Substitutions in a minibinder against a bacterial ACT domain-containing protein

The binder covers a surface of its target, a bacterial ACT domain-containing protein, made of β-strands with flanking helices and loops. The 84-residue minibinder pairs its fourth strand with a target strand and lays its helix against the largely nonpolar patch alongside. All structures and binding outcomes described here are computed predictions, not experimental measurements.

Target sequence: MIKSASLGKELEITIKNKIGVLADISKILSDRGINIDSVVGYVVDGSAKLMLVTGDDVRAKETLEKTGYKPIKENEVILAVLENKPGALKSLTAKLASANIDIKYTYGTTCPTGCPATIVLSTSSNEKALVALKK

Starting binder: SNFSYEEELVEEIDLGDKILYVYDVYAVDEDTGDEADMIAMYLYDKKTKKLVFISLLLHGNITAAQLKLFENVFDAIMELANNQ

Predicted structure:
């Protein structure tokens, strides 16, 4: 059910405009060979928050800041890759519950071609959570 | 699991070759009455007429009930994505 789990980094970008800058960010990173592995965004109080997990967190942050996307917050997260099947996410969350680990936020990304689902988790203790997910 | 959810379009952003749809998602556990609010993002490619990705976000003070609803909604969205 869980294909892999690891510690990783997430970029959090607060933009006073719209989430529509995702296309611009995608092009900027793509031009430098940096993949976006997972993304989500939402609007709160007229500001957009965009969260990205990339293949190269340090280069992504530097590149985006040079083009004017700042400030960028860097968050520690758990990155999990699941089989693209119903119940895979329940298997993951059951392991966290058994270890008494609270989830602060989570997002999942999937694609129509049946690629593995990518889950991003921020927890009360990412080190303990990672140990629970690898057992 | 006996649940329902509804999506309300909040924002539609034309990115040129793609459109980003942002939805508020409201889910209910029909057995317990527990509720969860989520955000869904659909990236649509105008040329291929297919979704590129679907993302679902749960944030805030997450309870076990809200996490269960997130799991169910994400599974439903994943099935929709797989059936394109």
């Amino acid at each position: 059910m869980i294909k892999s789990a690891s510690l990783g980094k997430e970029l959090e970008i607060t933009i006073k405009n719209k989430i529509g800058v995702l296309a611009d960010i995608s092009k900027i990173l793509s031009d430098r060979g940096i993949n976006i592995d997972s993304v989500v965004g939402y609007v709160v109080d007229g500001s957009a928050k965009l969260m990205l997990v990339t293949g190269d967190d340090v280069r992504a942050k530097e590149t985006l800041e040079k083009t004017g996307y700042k400030p960028i917050k860097e968050n520690e997260v758990i990155l999990a890759v699941l089989e693209n099947k119903p119940g895979a996410l329940k298997s993951l969350t059951a392991k966290l519950a058994s270890a008494n680990i609270d989830i602060k936020y989570t997002y999942g990304t999937t694609c129509p071609t049946g690629c593995p689902a990518t889950i991003v988790l921020s927890t009360s203790s990412n080190e303990k959570a990672l140990v629970a997910l690898k057992k | 699991s006996n649940f329902s959810y509804e999506e309300e379009l909040v924002e539609e952003i034309d990115l040129g070759d793609k459109i980003l749809y942002v939805y508020d998602v409201y889910a209910v556990d029909e057995d317990t009455g527990d509720e969860a609010d989520m955000i869904a993002m659909y990236l649509y490619d105008k040329k291929t007429k297919k979704l590129v990705f679907i993302s679902l976000l749960l944030h805030g003070n997450i309870t076990a009930a809200q996490l269960k609803l997130f799991e169910n909604v994400f599974d439903a969205i994943m099935e929709l994505a797989n059936n394109q």

Each trial makes substitutions in the parent, the best binder so far, and is compared with it.

1. A binder with Phe70 to Gln and Phe74 to Gln is predicted to be a far weaker hit than the parent. In the parent's helix, Phe70 rests on target Leu89, Thr106 and Tyr107, and Phe74 on target Leu89, Gly108, Ala117 and Ile119. The variant cannot be placed reliably, probably because polar amides suit this hydrophobic patch poorly.

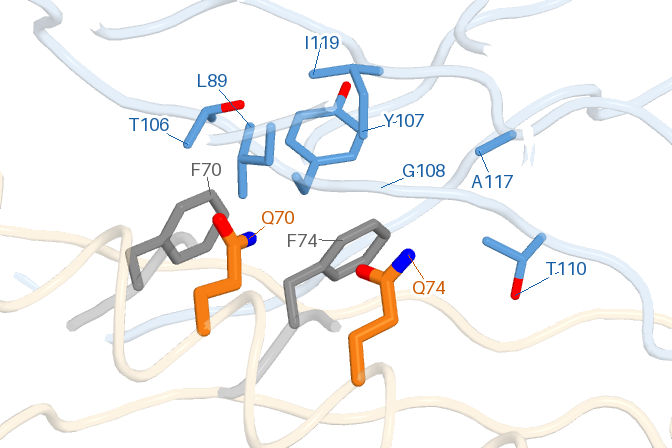
Phe70 to Gln and Phe74 to Gln near target Leu89, Tyr107 and Ile119, with old side chains gray, new ones orange and target residues blue. The close-ups each come from a single predicted structure, whose polar contacts are dashed; the text follows the consensus of the predictions, so the two can differ.

2. Taken on its own, Ile54 to Ala appears to favor predicted binding greatly. Both residues, on the fourth strand, make the same backbone hydrogen bond to target Thr110, so the contacts do not explain the gain. A smaller side chain may let the strands settle together more easily. This variant becomes the parent.

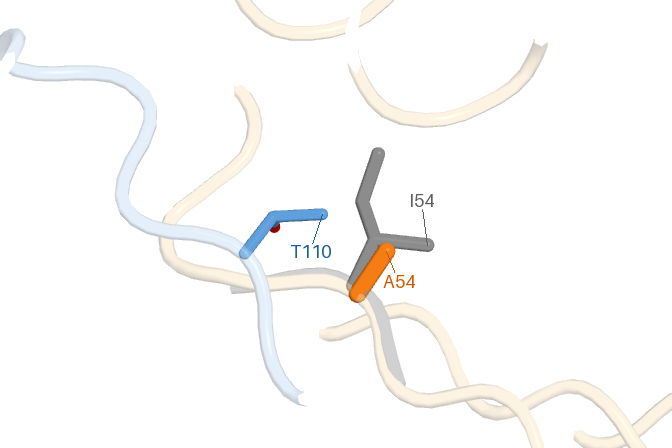
Ile54 to Ala beside target Thr110.

3. If the binder acquires Met41 to Leu and Val52 to Ser, the complex is expected to be far less stable. Met41, on the third strand, lies against target Val40 and Gly41, while Val52, on the fourth, only grazes target Pro112. No dependable binding mode remains. Branched leucine may fit poorly, or serine may weaken the strand.

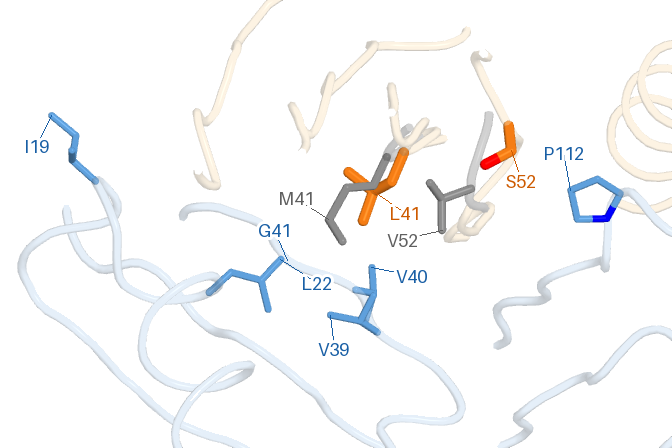
Met41 to Leu and Val52 to Ser near target Val40, Gly41 and Pro112.

4. With Leu20 to Val and Leu67 to Tyr, the binder is a predicted hit comparable to the parent, which is retained. Second-strand Leu20 skims target Ile19 and Leu22, and valine only the latter. In the helix, Tyr67 keeps leucine's contacts with target Thr93 and Ile103 and adds Thr106 and Leu121. The ring seems to find room without bringing a net benefit.

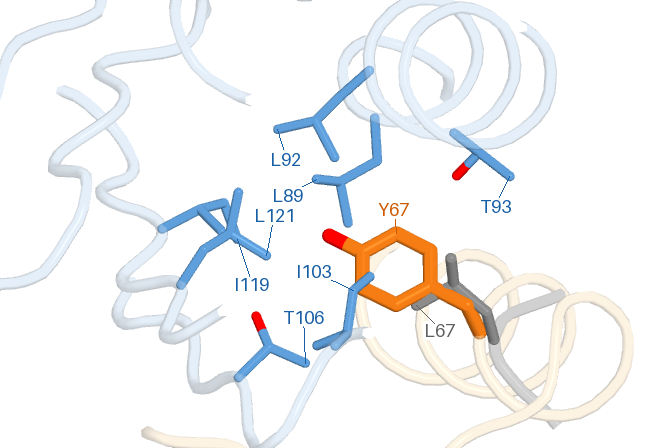
Leu67 to Tyr among target Thr93, Ile103, Thr106 and Leu121.

5. By itself, Phe70 to Arg appears to disfavor modelled binding strongly. The parent's ring covers target Leu89, Thr106 and Tyr107, whereas the variant has no well-defined position. Burying a charge there is probably costly.

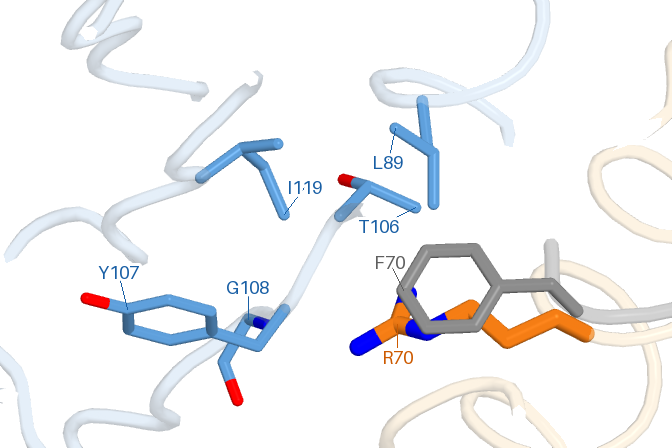
Phe70 to Arg, overlaid on the parent complex near target Leu89, Thr106 and Tyr107.

6. Given Phe74 to Asn, the computed complex is far less stable. Phe74 spans target Leu89, Gly108, Thr109, Thr110, Ala117 and Ile119, of which asparagine retains only Leu89. Binder Ile13 also leaves target Gly20. The short, polar side chain seems unable to fill the space that the ring occupies.

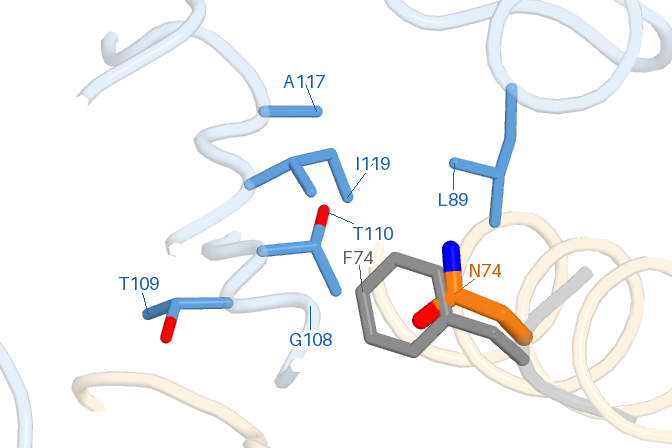
Phe74 to Asn among target Leu89, Gly108, Ala117 and Ile119.

7. A binder carrying Leu56 to Ala and Phe70 to His is predicted to be a much weaker hit. In the parent, Leu56 shares a backbone hydrogen bond with target Gly108, and Phe70 lies against the two preceding target residues. The variant docks unconvincingly. Histidine may be too polar despite its ring, although the alanine could also contribute.

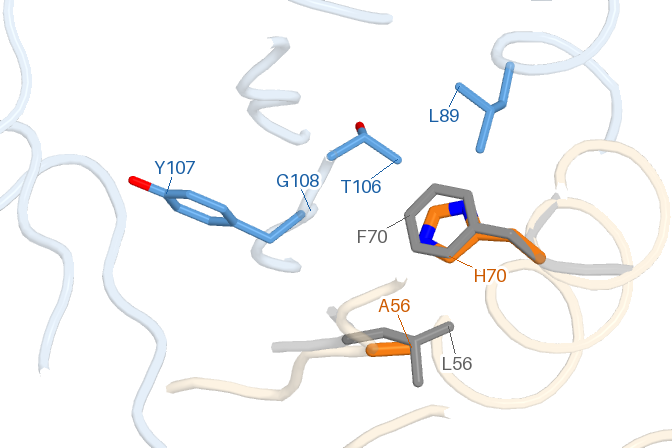
Leu56 to Ala and Phe70 to His, overlaid on the parent complex near target Leu89, Tyr107 and Gly108.

8. Phe70 to Asn alone appears to disfavor predicted binding heavily. Asparagine merely brushes target Leu89 and Thr106 and no longer reaches Tyr107. Binder Leu67 also loses target Thr93, and binder Glu79 loses target Pro86, suggesting that the phenyl ring helps seat the whole helix.

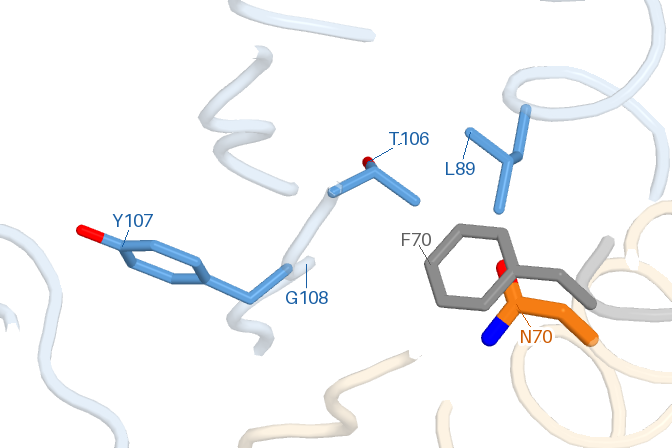
Phe70 to Asn beside target Leu89, Thr106 and Tyr107.

9. Once the binder acquires Leu51 to Ile and Ala81 to Val, the complex is predicted to be more stable. Position 51, on the fourth strand, stays in marginal contact with target Pro112. Near the helix end, Val81 keeps alanine's contact with target Pro112 and adds Cys111. The extra nonpolar packing may help, but neither substitution is tested alone. Both pass into the new parent.

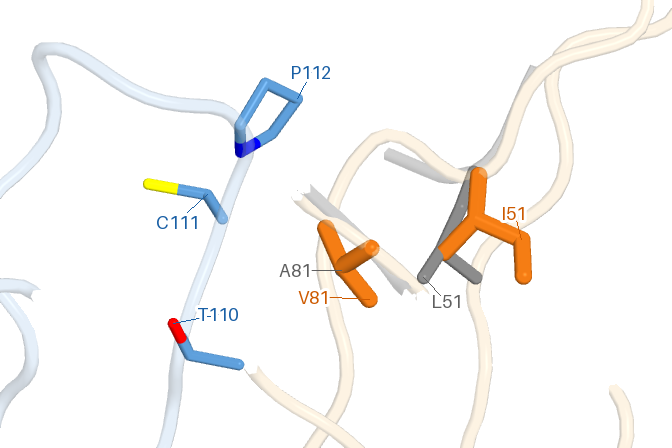
Leu51 to Ile and Ala81 to Val near target Cys111 and Pro112.

10. With Ile62 to Tyr and Met78 to Gln, the binder is modelled as a far weaker hit. Loop residue Ile62 normally meets target Ile103 and Tyr105, and helical Met78 lies along target Asn84, Lys85 and Pro86. No trustworthy arrangement emerges, which could reflect added bulk in the loop, added polarity in the helix, or both.

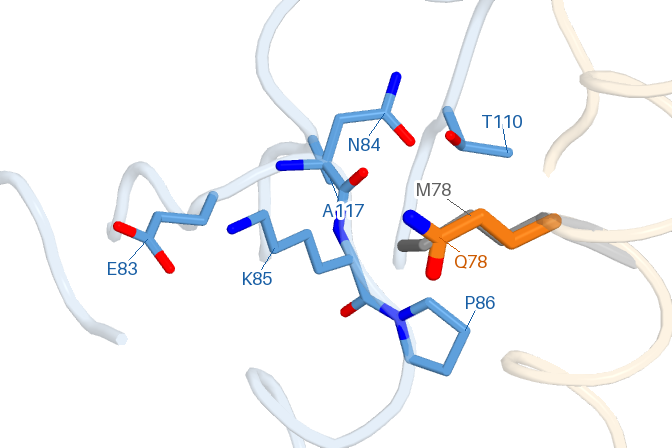
Met78 to Gln, overlaid on the parent complex near target Asn84, Lys85 and Pro86.

11. Taken together, Ile62 to Asp and Asp75 to Tyr appear to disfavor computed binding strongly, and the binder sits differently. Position 62 trades target Ile103 and Tyr105 for glancing contacts with Ile36 and Val39. Helical position 75 gives up target Pro86 and a hydrogen bond to the Gly87 backbone. It instead meets target Ile15, Asn17, Lys18 and Ile19, bonding to the Lys18 backbone. These new contacts apparently do not compensate for the original ones.

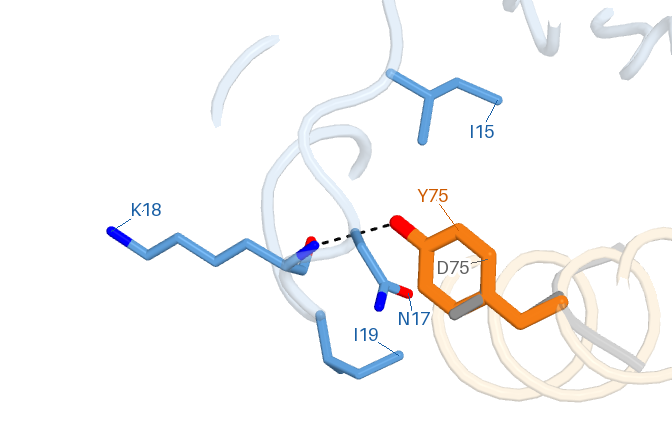
Asp75 to Tyr, with the parent overlaid, near target Ile15, Asn17, Lys18 and Ile19.

12. If the binder takes Leu58 to Phe, the complex is expected to be less stable. The backbone hydrogen bond to target Thr106 survives, but binder Phe53 and Ser55 both lose target Val39, and binder Ile62 loses target Tyr105. The larger ring may shift the fourth strand and the loop that follows it.

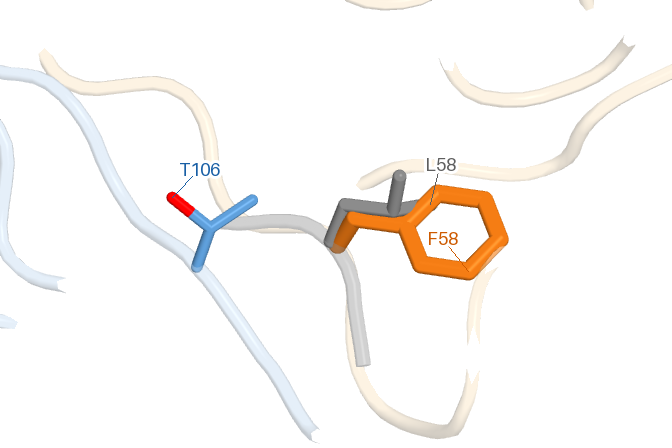
Leu58 to Phe beside target Thr106.

13. A binder with Leu57 to Phe and Phe70 to Lys is a far weaker predicted hit. In the parent, fourth-strand Leu57 nestles against target Val40, Tyr42 and Tyr107, the last also touched by binder Phe70. The variant's placement is uncertain. The result fits the other polar replacements of Phe70, leaving the effect of Phe57 unresolved.

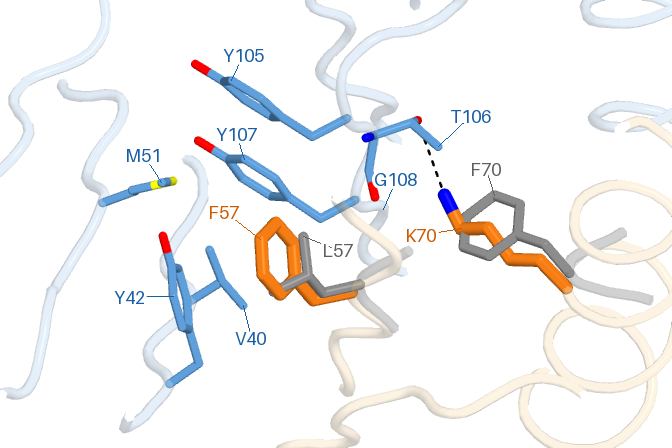
Leu57 to Phe and Phe70 to Lys near target Val40, Tyr42 and Tyr107.

14. Jointly, Ala54 to Leu and Met78 to Ala appear to disfavor predicted binding. Leu54 keeps the backbone bond to target Thr110 and now also presses against that residue. Ala78 gives up target Asn84, Lys85 and Pro86 and scarcely reaches Thr110. Binder Met41 and Glu79 lose target Gly41 and Pro86, respectively. Either renewed bulk on the strand or lost helix packing could be responsible.

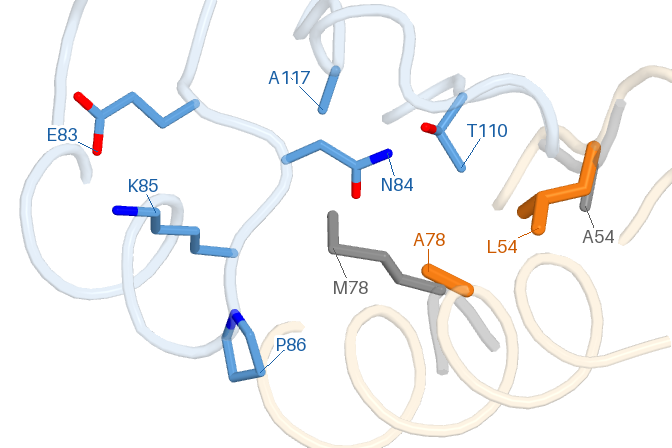
Ala54 to Leu and Met78 to Ala near target Asn84, Pro86 and Thr110.

15. With Ile62 to Trp and Phe74 to Gln, the modelled complex is much less stable. The parent's residues engage target Ile103 and Tyr105 and the patch around target Ala117 and Ile119, respectively, but the variant finds no reliable fit. Losing Phe74 may suffice, as trial 6 suggests, so tryptophan cannot be judged separately.

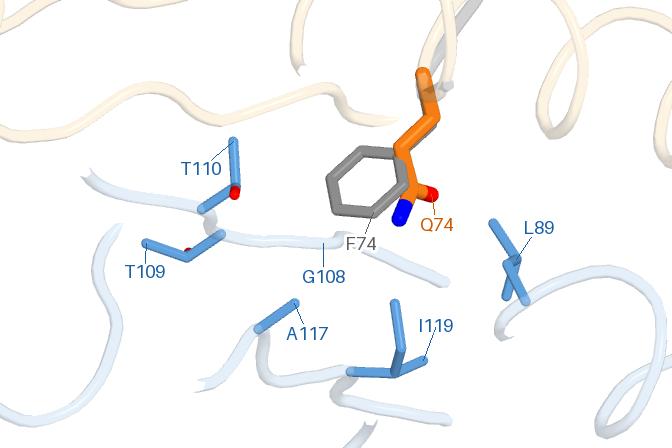
Phe74 to Gln, overlaid on the parent complex near target Leu89, Ala117 and Ile119.

16. A binder bearing Leu67 to Phe and Glu71 to Asp is predicted to be a weaker hit. Phe67 keeps target Thr93 and Ile103 and adds Leu92, Leu96 and Thr106. One helical turn away, Asp71 retains target Leu89 and Lys90 but loses both packing and a hydrogen bond with Thr93. Since trial 4 tolerates a ring at position 67, the shortened acid is a plausible, though unproven, cause.

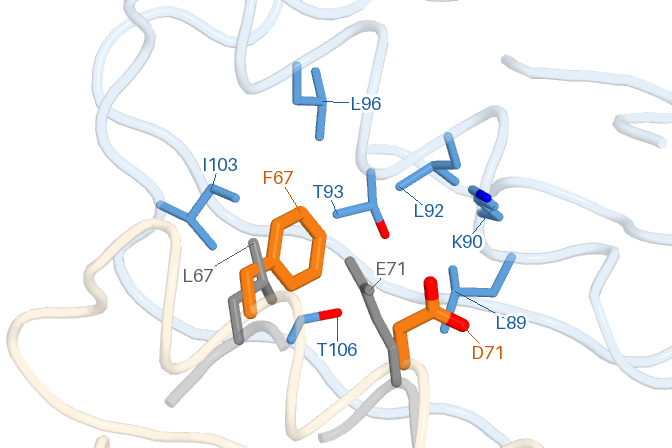
Leu67 to Phe and Glu71 to Asp near target Lys90, Thr93 and Ile103.

17. In combination, Leu58 to Glu and Phe70 to Arg appear to disfavor computed binding severely. In the parent, Leu58 pairs with the backbone of target Thr106, which binder Phe70 also touches. The variant has no credible docked position, probably because charges replace nonpolar side chains. Arg70 alone already produces a large loss, so the role of glutamate is unknown.

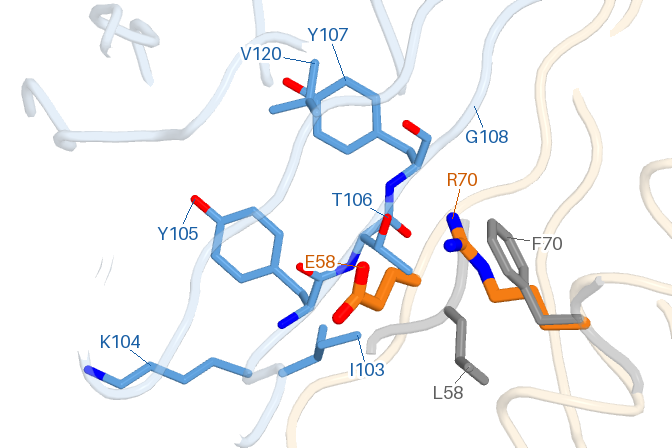
Leu58 to Glu and Phe70 to Arg, overlaid on the parent complex near target Tyr105, Thr106 and Tyr107.

The best design overall comes from trial 9. It carries Leu51 to Ile, Ile54 to Ala and Ala81 to Val, and is predicted to bind far better than the starting binder, with a confidently modelled interface.

Final binder: SNFSYEEELVEEIDLGDKILYVYDVYAVDEDTGDEADMIAMYLYDKKTKKIVFASLLLHGNITAAQLKLFENVFDAIMELVNNQ

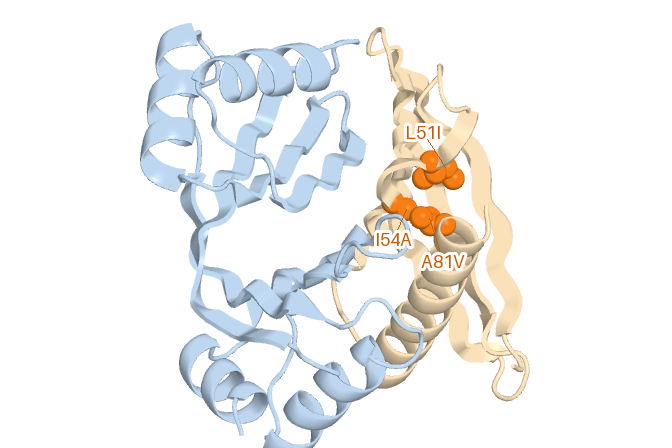
The final complex, with the target pale blue, the binder pale orange and side chains differing from the start as orange spheres.

The predictions favor a binder that pairs backbone positions 54, 56 and 58 with target Thr110, Gly108 and Thr106, with small alanine at 54 and leucine rather than phenylalanine at 58. On the helix, they favor large hydrophobic rings, Phe70 and Phe74, between target Leu89 and the paired target strand. Evidence from double substitutions is less direct, but supports nonpolar Met41, Ile62 and Met78 in the binder, Ile51 together with Val81, and a glutamate at 71 long enough to reach target Thr93. Polar or charged residues at binder positions 70 and 74 are the clearest choices to avoid, followed by extra bulk at 54 and 58.